User: I'm studying the surface that a small two-helix binder of 64 residues covers on a recombinase family protein from Vagococcus. What does that surface look like? Here are both chains.

Target: MKVGYTADSVAAISLREVCQEVSLIKPEDNNAAHFLEFIAKNVENEIVAFSLIDLNLQLIQLLPGLRLLHEQGKSLILLEKGVLGEISDEVTTSALYQMAVMEEEIMRSRTMEGIENARKKGLIAGRPKINERVVEKIRSLYASRQKTIREIADICGVSVGTAYKYATQEEKT

Starting binder: MDDREILEAYRRYLDLYREFVKNARKTVKDPEERRIVIKAVVKIFVQLFQQFLRRRRRRRRRRQ

Here is the predicted structure of the unmutated complex.
């Protein structure tokens, strides 16, 4: 079964010519969450978009849905390929997924660089304001030798990285 | 026309392309397969840039 996704009522007409169902969403609802929800709901079907231009989602917005398609070995079918021409939907979907993953990594890398630069300059609170009682609890649990760092993180409601940091480092407060 | 937005979009896509080529050299060993994947990425960038221009025109559209 082919199912279509679009926020454009004109594109929906074309999609209905080849799809048994078309999800026509409001433009303001065309976002990462709704795209992912549509993919997840229809993962057993053939998923169709009119074109990349019509889909009108940035790579980072596509990423959650593309990851699910990738994990399921599925492709996004494009009715209008434009300059993609003879490139298959399979290659296009794989390339889109890899590009989205790379954009996420670039964004993450730039964010970490900005945080590090601000910490060096003291411009933002890069020092976590963790409760002293939580830090003491982390250190106490670690010293007991009965809990893994992962278990300590769960007990204290902190990340594994935070638990490790305070379990092995001196805290000033 | 806001030339700054266009230049920022172009730079973002160029950075992404450079990272993709770097990763493809490490992960795709077959030169012909690598060439096909890079060709696909270039064409996808064209589509994404057209998508950006479409969104930009909607934001700049004058009163009807």
């Amino acid at each position: 079964m082919k199912v279509g996704y679009t926020a454009d009522s004109v594109a929906a007409i074309s999609l209905r010519e080849v799809c048994q169902e078309v999800s026509l969403i409001k433009p303001e609802d065309n976002n990462a969450a709704h795209f992912l929800e549509f993919i997840a709901k229809n993962v057993e079907n053939e998923i169709v978009a009119f074109s990349l231009i019509d889909l009108n989602l940035q790579l980072i917005q596509l990423l959650p849905g593309l990851r699910l398609l990738h994990e399921q070995g599925k492709s996004l079918i494009l009715l209008e390929k434009g300059v993609l021409g003879e490139i298959s939907d399979e290659v296009t979907t794989s390339a889109l997924y890899q590009m989205a993953v790379m954009e996420e990594e670039i964004m993450r890398s730039r964010t970490m660089e900005g945080i590090e630069n601000a910490r060096k300059k003291g411009l933002i609170a890069g020092r976590p304001k963790i409760n002293e009682r939580v830090v003491e609890k982390i250190r106490s649990l670690y010293a007991s030798r009965q809990k893994t760092i992962r278990e300590i993180a769960d007990i204290c409601g902190v990340s594994v990285g935070t638990a490790y940091k305070y379990a092995t480092q001196e805290e000033k407060t | 026309m806001d030339d700054r937005e266009i230049l920022e979009a172009y730079r973002r896509y160029l950075d992404l392309y450079r990272e993709f080529v770097k990763n493809a050299r490490k992960t795709v060993k077959d030169p012909e397969e690598r060439r096909i994947v890079i060709k696909a990425v270039v064409k996808i960038f064209v589509q994404l840039f057209q998508q950006f221009l479409r969104r930009r025109r909607r934001r700049r559209r004058r009163r009807q």

Expert: It is mostly greasy, with polar edges. One target helix offers Ala95, Met99, Met102 and Ile106, with Gln98, Glu103 and Arg110 alongside. A second patch combines the target's Leu52, Ile53 and Leu59 with loop residues Asn56, Lys81, Val83, Leu84 and Ile87. The binder's first helix lies along the Met99 to Arg110 stretch, while its second reaches from Met99 across to the loops. Recombinases cut and rejoin DNA. Everything we discuss is computed, not measured: the structures are models, and each outcome reflects how a model scores the interface.

User: Let's start with Asn23Tyr, on the binder's first helix. What happens?

Expert: In the parent sequence, Asn23 rests against the target's Met102. The predicted effect of the mutation is negative, so Asn23 stays. The model finds no reliable placement for Tyr23, so contacts can't explain the drop; the much larger aromatic side chain may simply fit poorly.

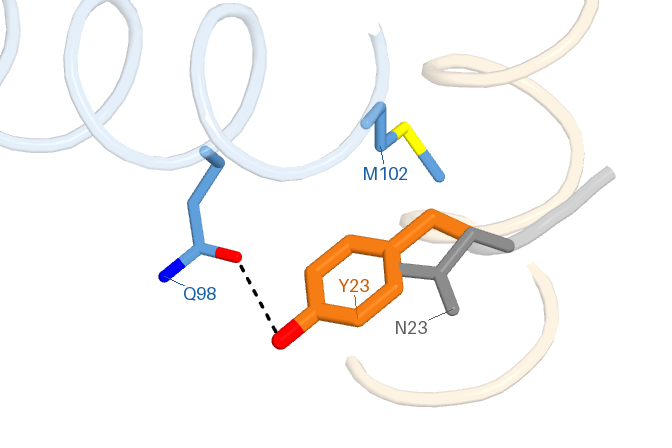
Asn23Tyr near the target's Gln98 and Met102, with the old side chain in gray, the new one in orange and the target in blue. In every panel, a dashed line is a polar contact in that particular model; the discussion ignores those that don't recur across predictions.

User: Next, Gln50Glu + Gln51Phe, on the second helix?

Expert: Gln50 touches the target's Ile53. Gln51 also meets Ile53, along with Asn56, and its side chain hydrogen-bonds to the backbone of Leu52. The pair is inferior by the score, and the parent sequence is kept. Neither new residue is placed with confidence. A negative charge beside Ile53 could be one cost, but the two mutations were made together, so the blame can't be divided.

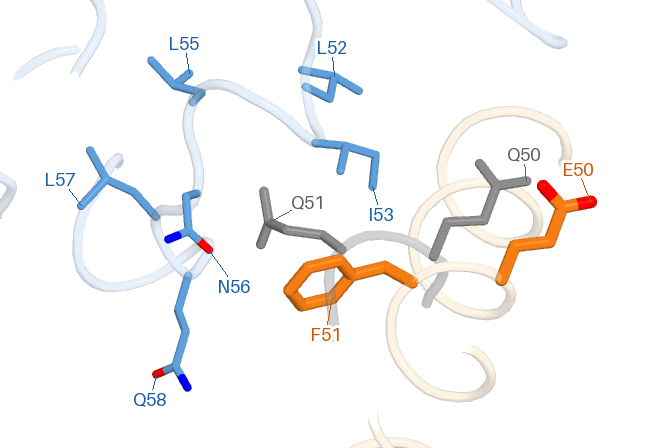
Gln50Glu and Gln51Phe beside the target's Leu52, Ile53 and Asn56.

User: What about Asp15Ser, back on the first helix?

Expert: Asp15 forms a salt bridge with the target's Arg110. Replacing it is computed to be unfavorable, and the aspartate remains. The modelled position of Ser15 is uncertain. Serine has no charge to pair with Arg110 and little greasy surface to offer instead, which probably accounts for the loss.

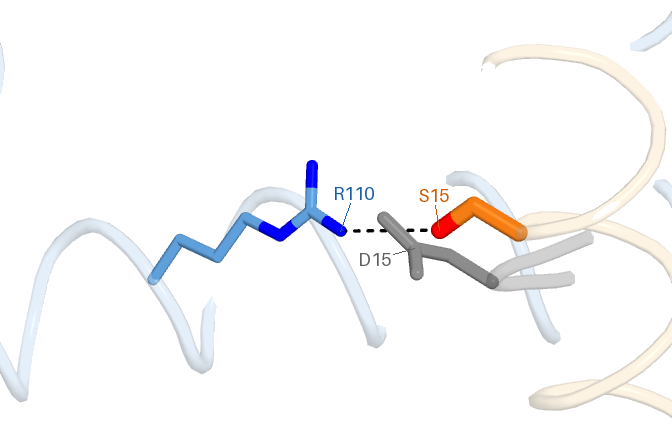
Asp15Ser facing the target's Arg110.

User: Then try Gln51Glu alone. It's nearly the same size as the original.

Expert: The size hardly changes, but a neutral side chain becomes a negative one. Gln51 still has its contacts with the target's Ile53 and Asn56 and its hydrogen bond to the Leu52 backbone. With glutamate there, the modelled interaction gets weaker, and the mutation is dropped. No dependable pose emerges for Glu51, but the added charge is the likeliest culprit.

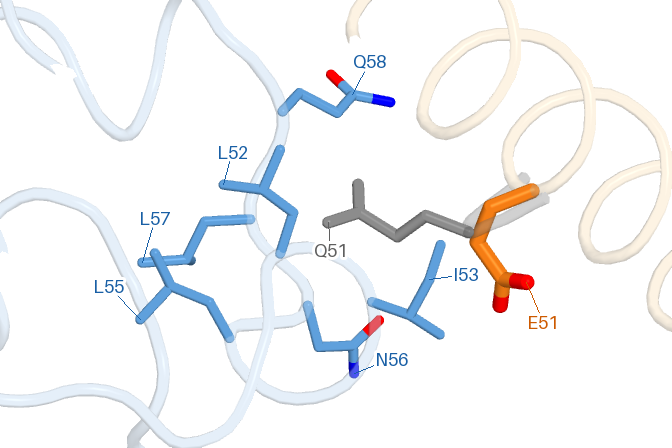
Gln51Glu beside the target's Leu52, Ile53 and Asn56.

User: Now Asp15Leu + Leu16Ile, two neighbors on the first helix?

Expert: Asp15 has its salt bridge with the target's Arg110, and Leu16 packs against Met99, Met102 and Glu103. This round is predicted to be strongly advantageous, and both mutations enter the parent sequence. Leu15 gives up the salt bridge and packs on the target's Ile106, while Ile16 keeps Met99 and Glu103. Elsewhere, the binder's Arg12 now reaches Glu103 and Phe20 reaches Ala95, though Gln51 loses Ile53. Greasy contact with Ile106 seems to repay the lost charge pair, but the two mutations aren't separated.

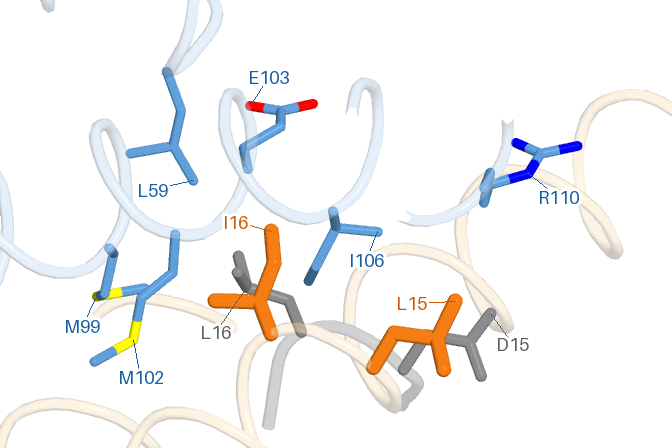
Asp15Leu and Leu16Ile against the target's Met99, Glu103, Ile106 and Arg110.

User: From that new parent, what does Glu8His + Gln47Arg + Arg55Phe do?

Expert: Glu8 has no lasting contact with the target. Gln47 packs on the target's Leu52, Val83 and Leu84 and hydrogen-bonds to the backbone of Lys81; Arg55 hydrogen-bonds to Asn56. The combination is predicted to be severely damaging, and none of it is kept. All three new side chains lack a trustworthy pose. Arg47 would bring positive charge close to the target's Lys81, a plausible problem, but any of the three could be responsible.

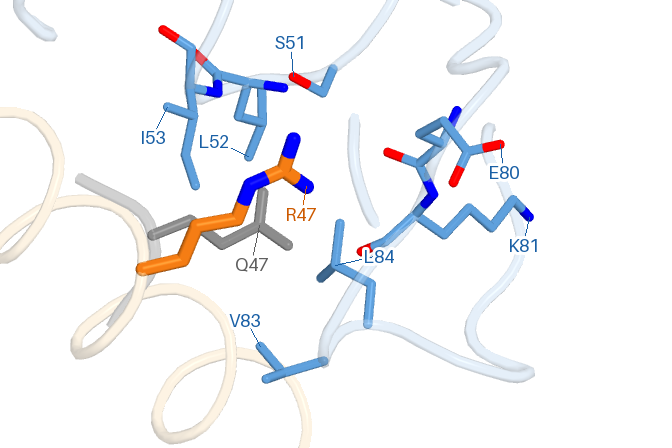
Gln47Arg, laid onto the earlier design's pose, near the target's Leu52, Lys81, Val83 and Leu84.

User: How about Val37Phe, on the second helix?

Expert: Val37 makes no steady contact with the target, so there is seemingly little to lose. Yet the modelled interaction gets much weaker, and valine stays. Phe37 does gain contacts with the target's Val91 and Ser94. Meanwhile, the binder's Phe20 loses Ala95 and Met99, and Val46 loses Val83. The bulky ring may be crowding its surroundings, costing more than it adds.

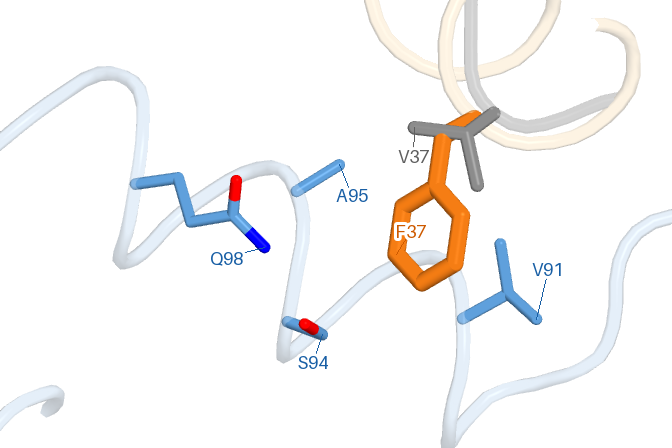
Val37Phe near the target's Val91, Ser94, Ala95 and Gln98.

User: And Glu8Asp + Phe45Gln + Gln47Met?

Expert: Glu8 is still without a steady partner, and Phe45 only grazes the target's Met99. Gln47 has the Leu52, Val83 and Leu84 contacts plus the hydrogen bond to the Lys81 backbone. Together the mutations are tolerated, with essentially no predicted change, so the parent sequence stands. Met47 loses the hydrogen bond but adds Ile53 to its greasy contacts, which may balance out. Gln45 settles on Met99, while Arg12, Phe20 and Ile44 each lose a contact.

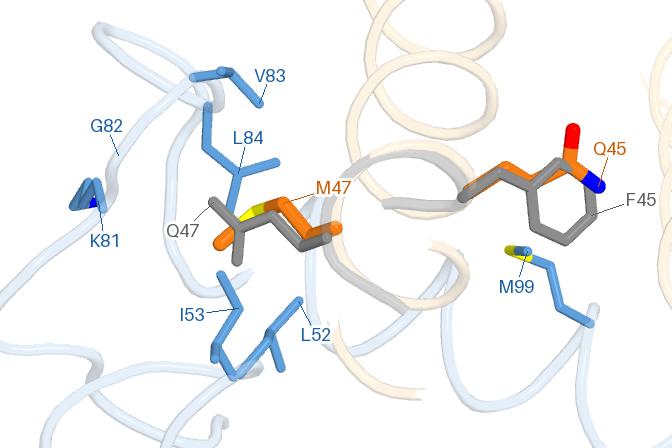
Phe45Gln and Gln47Met near the target's Met99, Leu52, Ile53 and Val83.

User: Now Leu15Lys + Gln47Asn, one on each helix?

Expert: Leu15 packs on the target's Ile106, and Gln47 has its loop contacts and its hydrogen bond to the Lys81 backbone. The pair is far inferior by the score and is rejected. Neither replacement can be placed confidently. Lys15 would put a positive charge where the target already has Arg110, a likely source of repulsion, but the shorter Asn47 could also contribute.

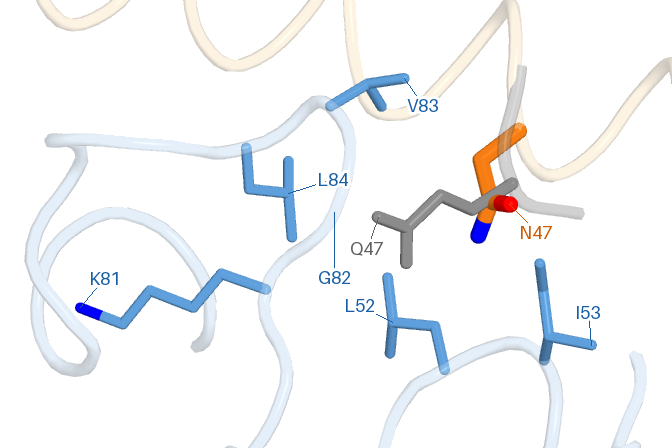
Gln47Asn near the target's Leu52, Lys81, Val83 and Leu84.

User: What if we make Phe20Ile + Arg58Gly?

Expert: Phe20 spans the target's Ala95, Gln98, Met99 and Met102, whereas Arg58 merely brushes Asn56. The predicted effect is strongly negative, so both original residues stay. Ile20 holds on to Met99 alone, Gly58 touches nothing steadily, and the binder's Arg12 loses Glu103. The smaller, non-aromatic side chain at 20 probably covers too little, though Arg58Gly isn't ruled out as a contributor.

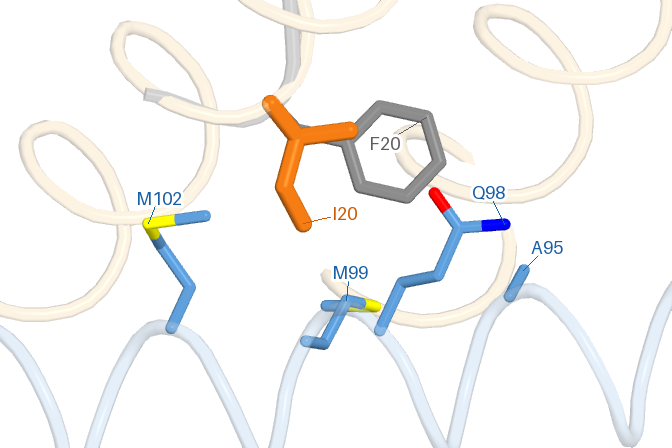
Phe20Ile against the target's Ala95, Gln98, Met99 and Met102.

User: Val41Arg by itself?

Expert: Val41 packs on the target's Met99. Arginine here is computed to be highly unfavorable, and valine is retained. The model doesn't settle on a position for Arg41. A long, charged side chain is a poor match for a greasy methionine, which is the probable reason.

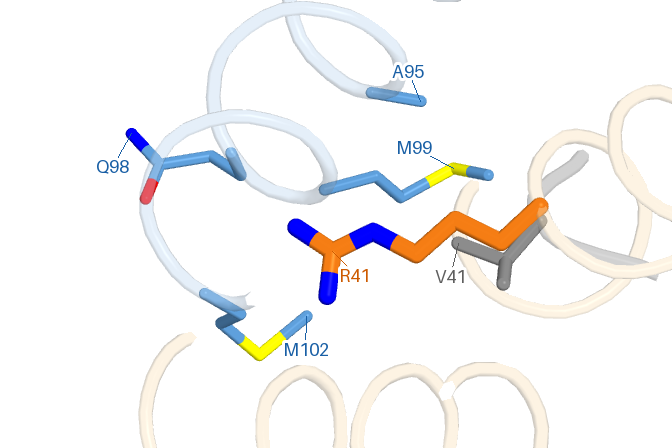
Val41Arg facing the target's Met99 and Ala95.

User: Next, Glu8Asp + Lys43Ile + Arg55Thr?

Expert: Glu8 has no steady contact. Lys43 packs on the target's Val83, Leu84 and Ile87 and hydrogen-bonds to the Val83 backbone, and Arg55 hydrogen-bonds to Asn56. With all three changed, the modelled interaction gets weaker, and the parent sequence is unchanged. Ile43 keeps Val83 and Leu84 but loses Ile87 and the hydrogen bond; Thr55 only skims Asn56, and Asp8 only skims Arg110. The binder's Tyr13 and Gln51 each gain a contact, while Ile44 and Val46 lose some. The lost polar contacts at 43 and 55 may matter, but their shares are unknown.

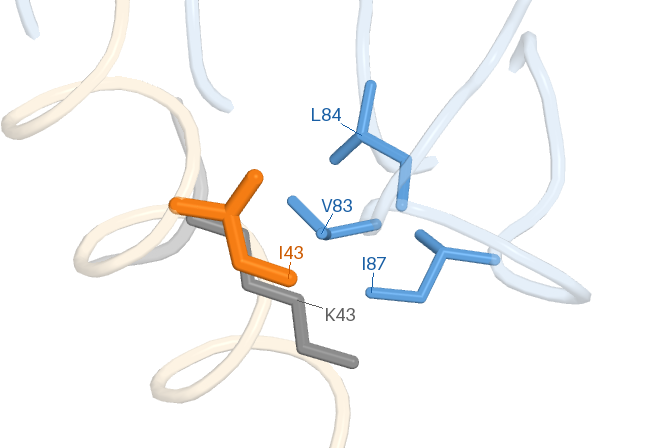
Lys43Ile near the target's Val83, Leu84 and Ile87.

User: Back to position 51: what does Gln51Val do?

Expert: Gln51 currently hydrogen-bonds to the target's Leu52 backbone and packs on Asn56. The swap is predicted to be tolerated, about level with the parent sequence, so glutamine remains. Val51 gives up the hydrogen bond and packs on the target's Ile53, Asn56 and Leu57. That greasy contact probably compensates, while small gains and losses among neighboring binder residues leave no clear trend.

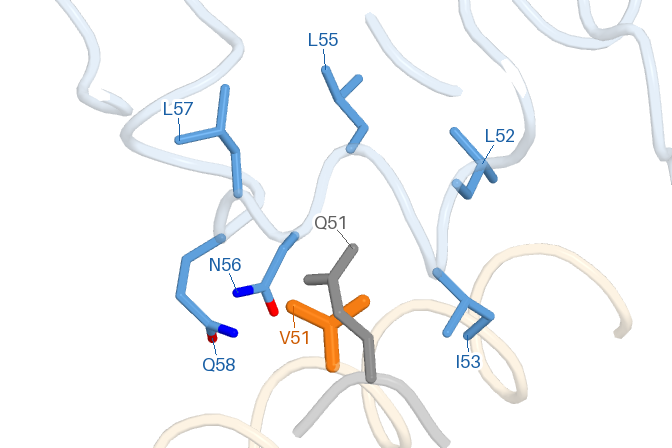
Gln51Val beside the target's Ile53, Asn56 and Leu57.

User: And Leu15Phe + Ile44Val + Arg58Glu?

Expert: Leu15 packs on the target's Ile106. Ile44 is surrounded by Leu52, Thr92, Ala95, Leu96 and Met99, and Arg58 just brushes Asn56. This set is predicted to be very damaging, and nothing from it carries over. No new side chain has a dependable pose. Val44 would fill less of that greasy pocket, a reasonable suspect, but the round can't isolate it.

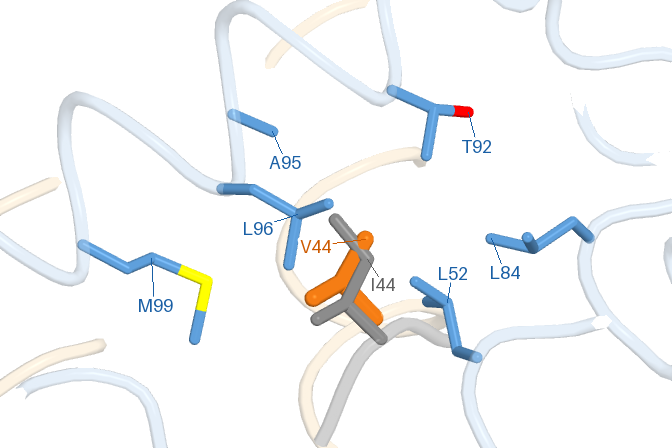
Ile44Val among the target's Leu52, Thr92, Ala95, Leu96 and Met99.

User: Ile16Val is a tiny trim. Does it register?

Expert: Ile16 packs on the target's Met99 and Glu103. Despite the modest change, the mutation is far inferior by the score, and isoleucine stays. Val16 has no reliable placement, so the contacts don't explain such a large drop. Less greasy surface is the obvious candidate, but perhaps not the whole story.

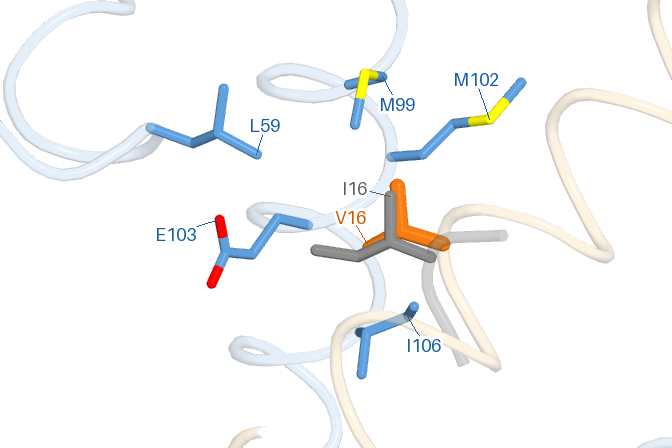
Ile16Val near the target's Met99, Met102, Glu103 and Ile106.

User: What about Glu19Met, one turn further along?

Expert: Glu19 packs on the target's Met102. Methionine is computed to be favorable, a plain gain, and Glu19Met joins the parent sequence. Met19 keeps Met102 and adds Ile106. An uncharged, greasy side chain likely suits these two target residues better than a charged one.

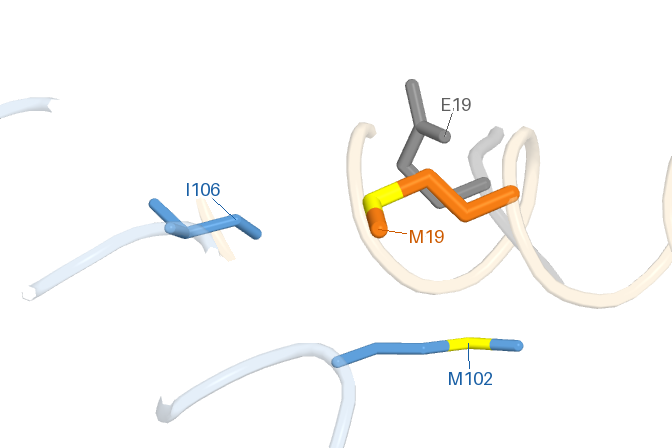
Glu19Met against the target's Met102 and Ile106.

User: Now Ala9Arg + Val37Phe + Val41Ala, which revisits 37 in different company?

Expert: Ala9 has no steady contact, Val37 scarcely meets the target's Val91, and Val41 packs on Met99. This time the predicted effect is positive, again a plain gain, and all three mutations are adopted. Phe37 now packs on the target's Ser94, Ala95 and Gln98. Ala41 barely reaches Met99, and Arg9 only grazes Gln58. Asn23 regains Met102, while Gln47 loses Leu84. The smaller Ala41 may make room for the ring, which would fit the failure of Val37Phe alone, but Ala9Arg came along too, so that remains an inference.

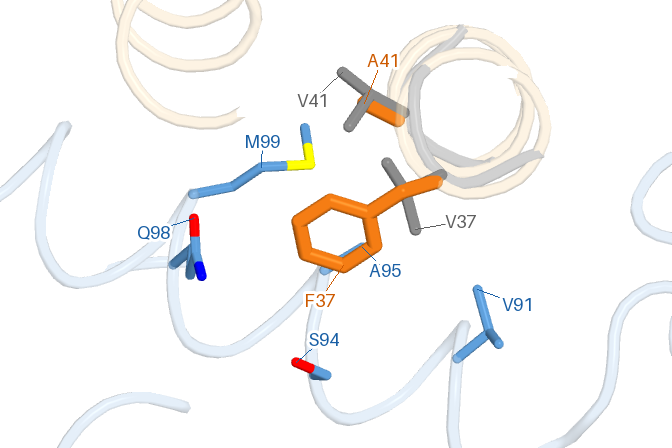
Val37Phe and Val41Ala near the target's Ser94, Ala95, Gln98 and Met99.

User: So which sequence is the overall best, and how does it compare with the start?

Expert: It is the parent sequence as it now stands, carrying Ala9Arg, Asp15Leu, Leu16Ile, Glu19Met, Val37Phe and Val41Ala.

Best binder: MDDREILERYRRYLLIYRMFVKNARKTVKDPEERRIFIKAAVKIFVQLFQQFLRRRRRRRRRRQ

It is predicted to bind far better than the starting design, and the model is confident in its interface. Whether it binds in reality is unknown.

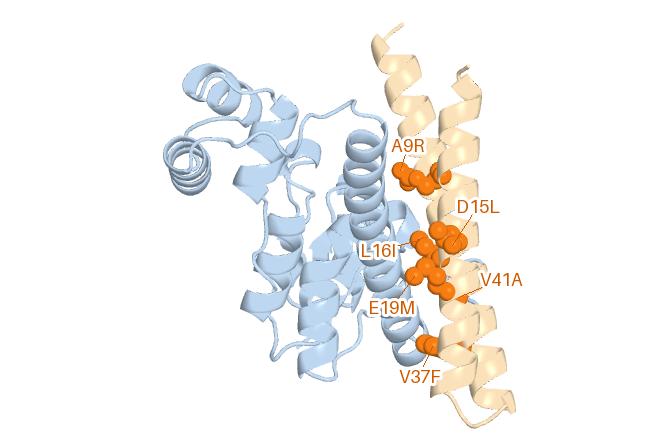
The whole final complex, with the target in pale blue, the binder in pale orange and the side chains changed from the start as orange spheres.

User: What does this target want from a binder, then?

Expert: On the first helix, the predictions favor greasy side chains facing the target's Met99, Met102 and Ile106: leucine at 15, isoleucine at 16 and methionine at 19. The evidence is cleanest at 19, where the mutation was made alone. Position 16 looks sensitive, since even valine is predicted to cost a lot. Phenylalanine at 20 covers the most ground, and its replacement by isoleucine coincides with a large loss, though alongside another mutation. Asn23 is better left than swapped for tyrosine. Arg12 is also worth keeping for its modelled salt bridge with the target's Glu103.

On the second helix, Ile44 fills a greasy pocket and Lys43 combines packing with a backbone hydrogen bond; both were replaced only in sets that scored worse. Phenylalanine at 37 is favored only in the round that also brings alanine at 41 and arginine at 9, so treat those as a package. Toward the loops, Gln47 and Arg55 supply polar contacts, although methionine at 47 is tolerated within its set. Position 51 accepts glutamine or valine but not glutamate.

What to avoid is charge against the greasy core, most clearly arginine at 41. Lysine at 15, near the target's Arg110, is also suspect, though it was tested only with a second mutation. Be wary, too, of adding bulk without making room: Phe37 gained contacts both times, but only one of those designs was predicted to improve.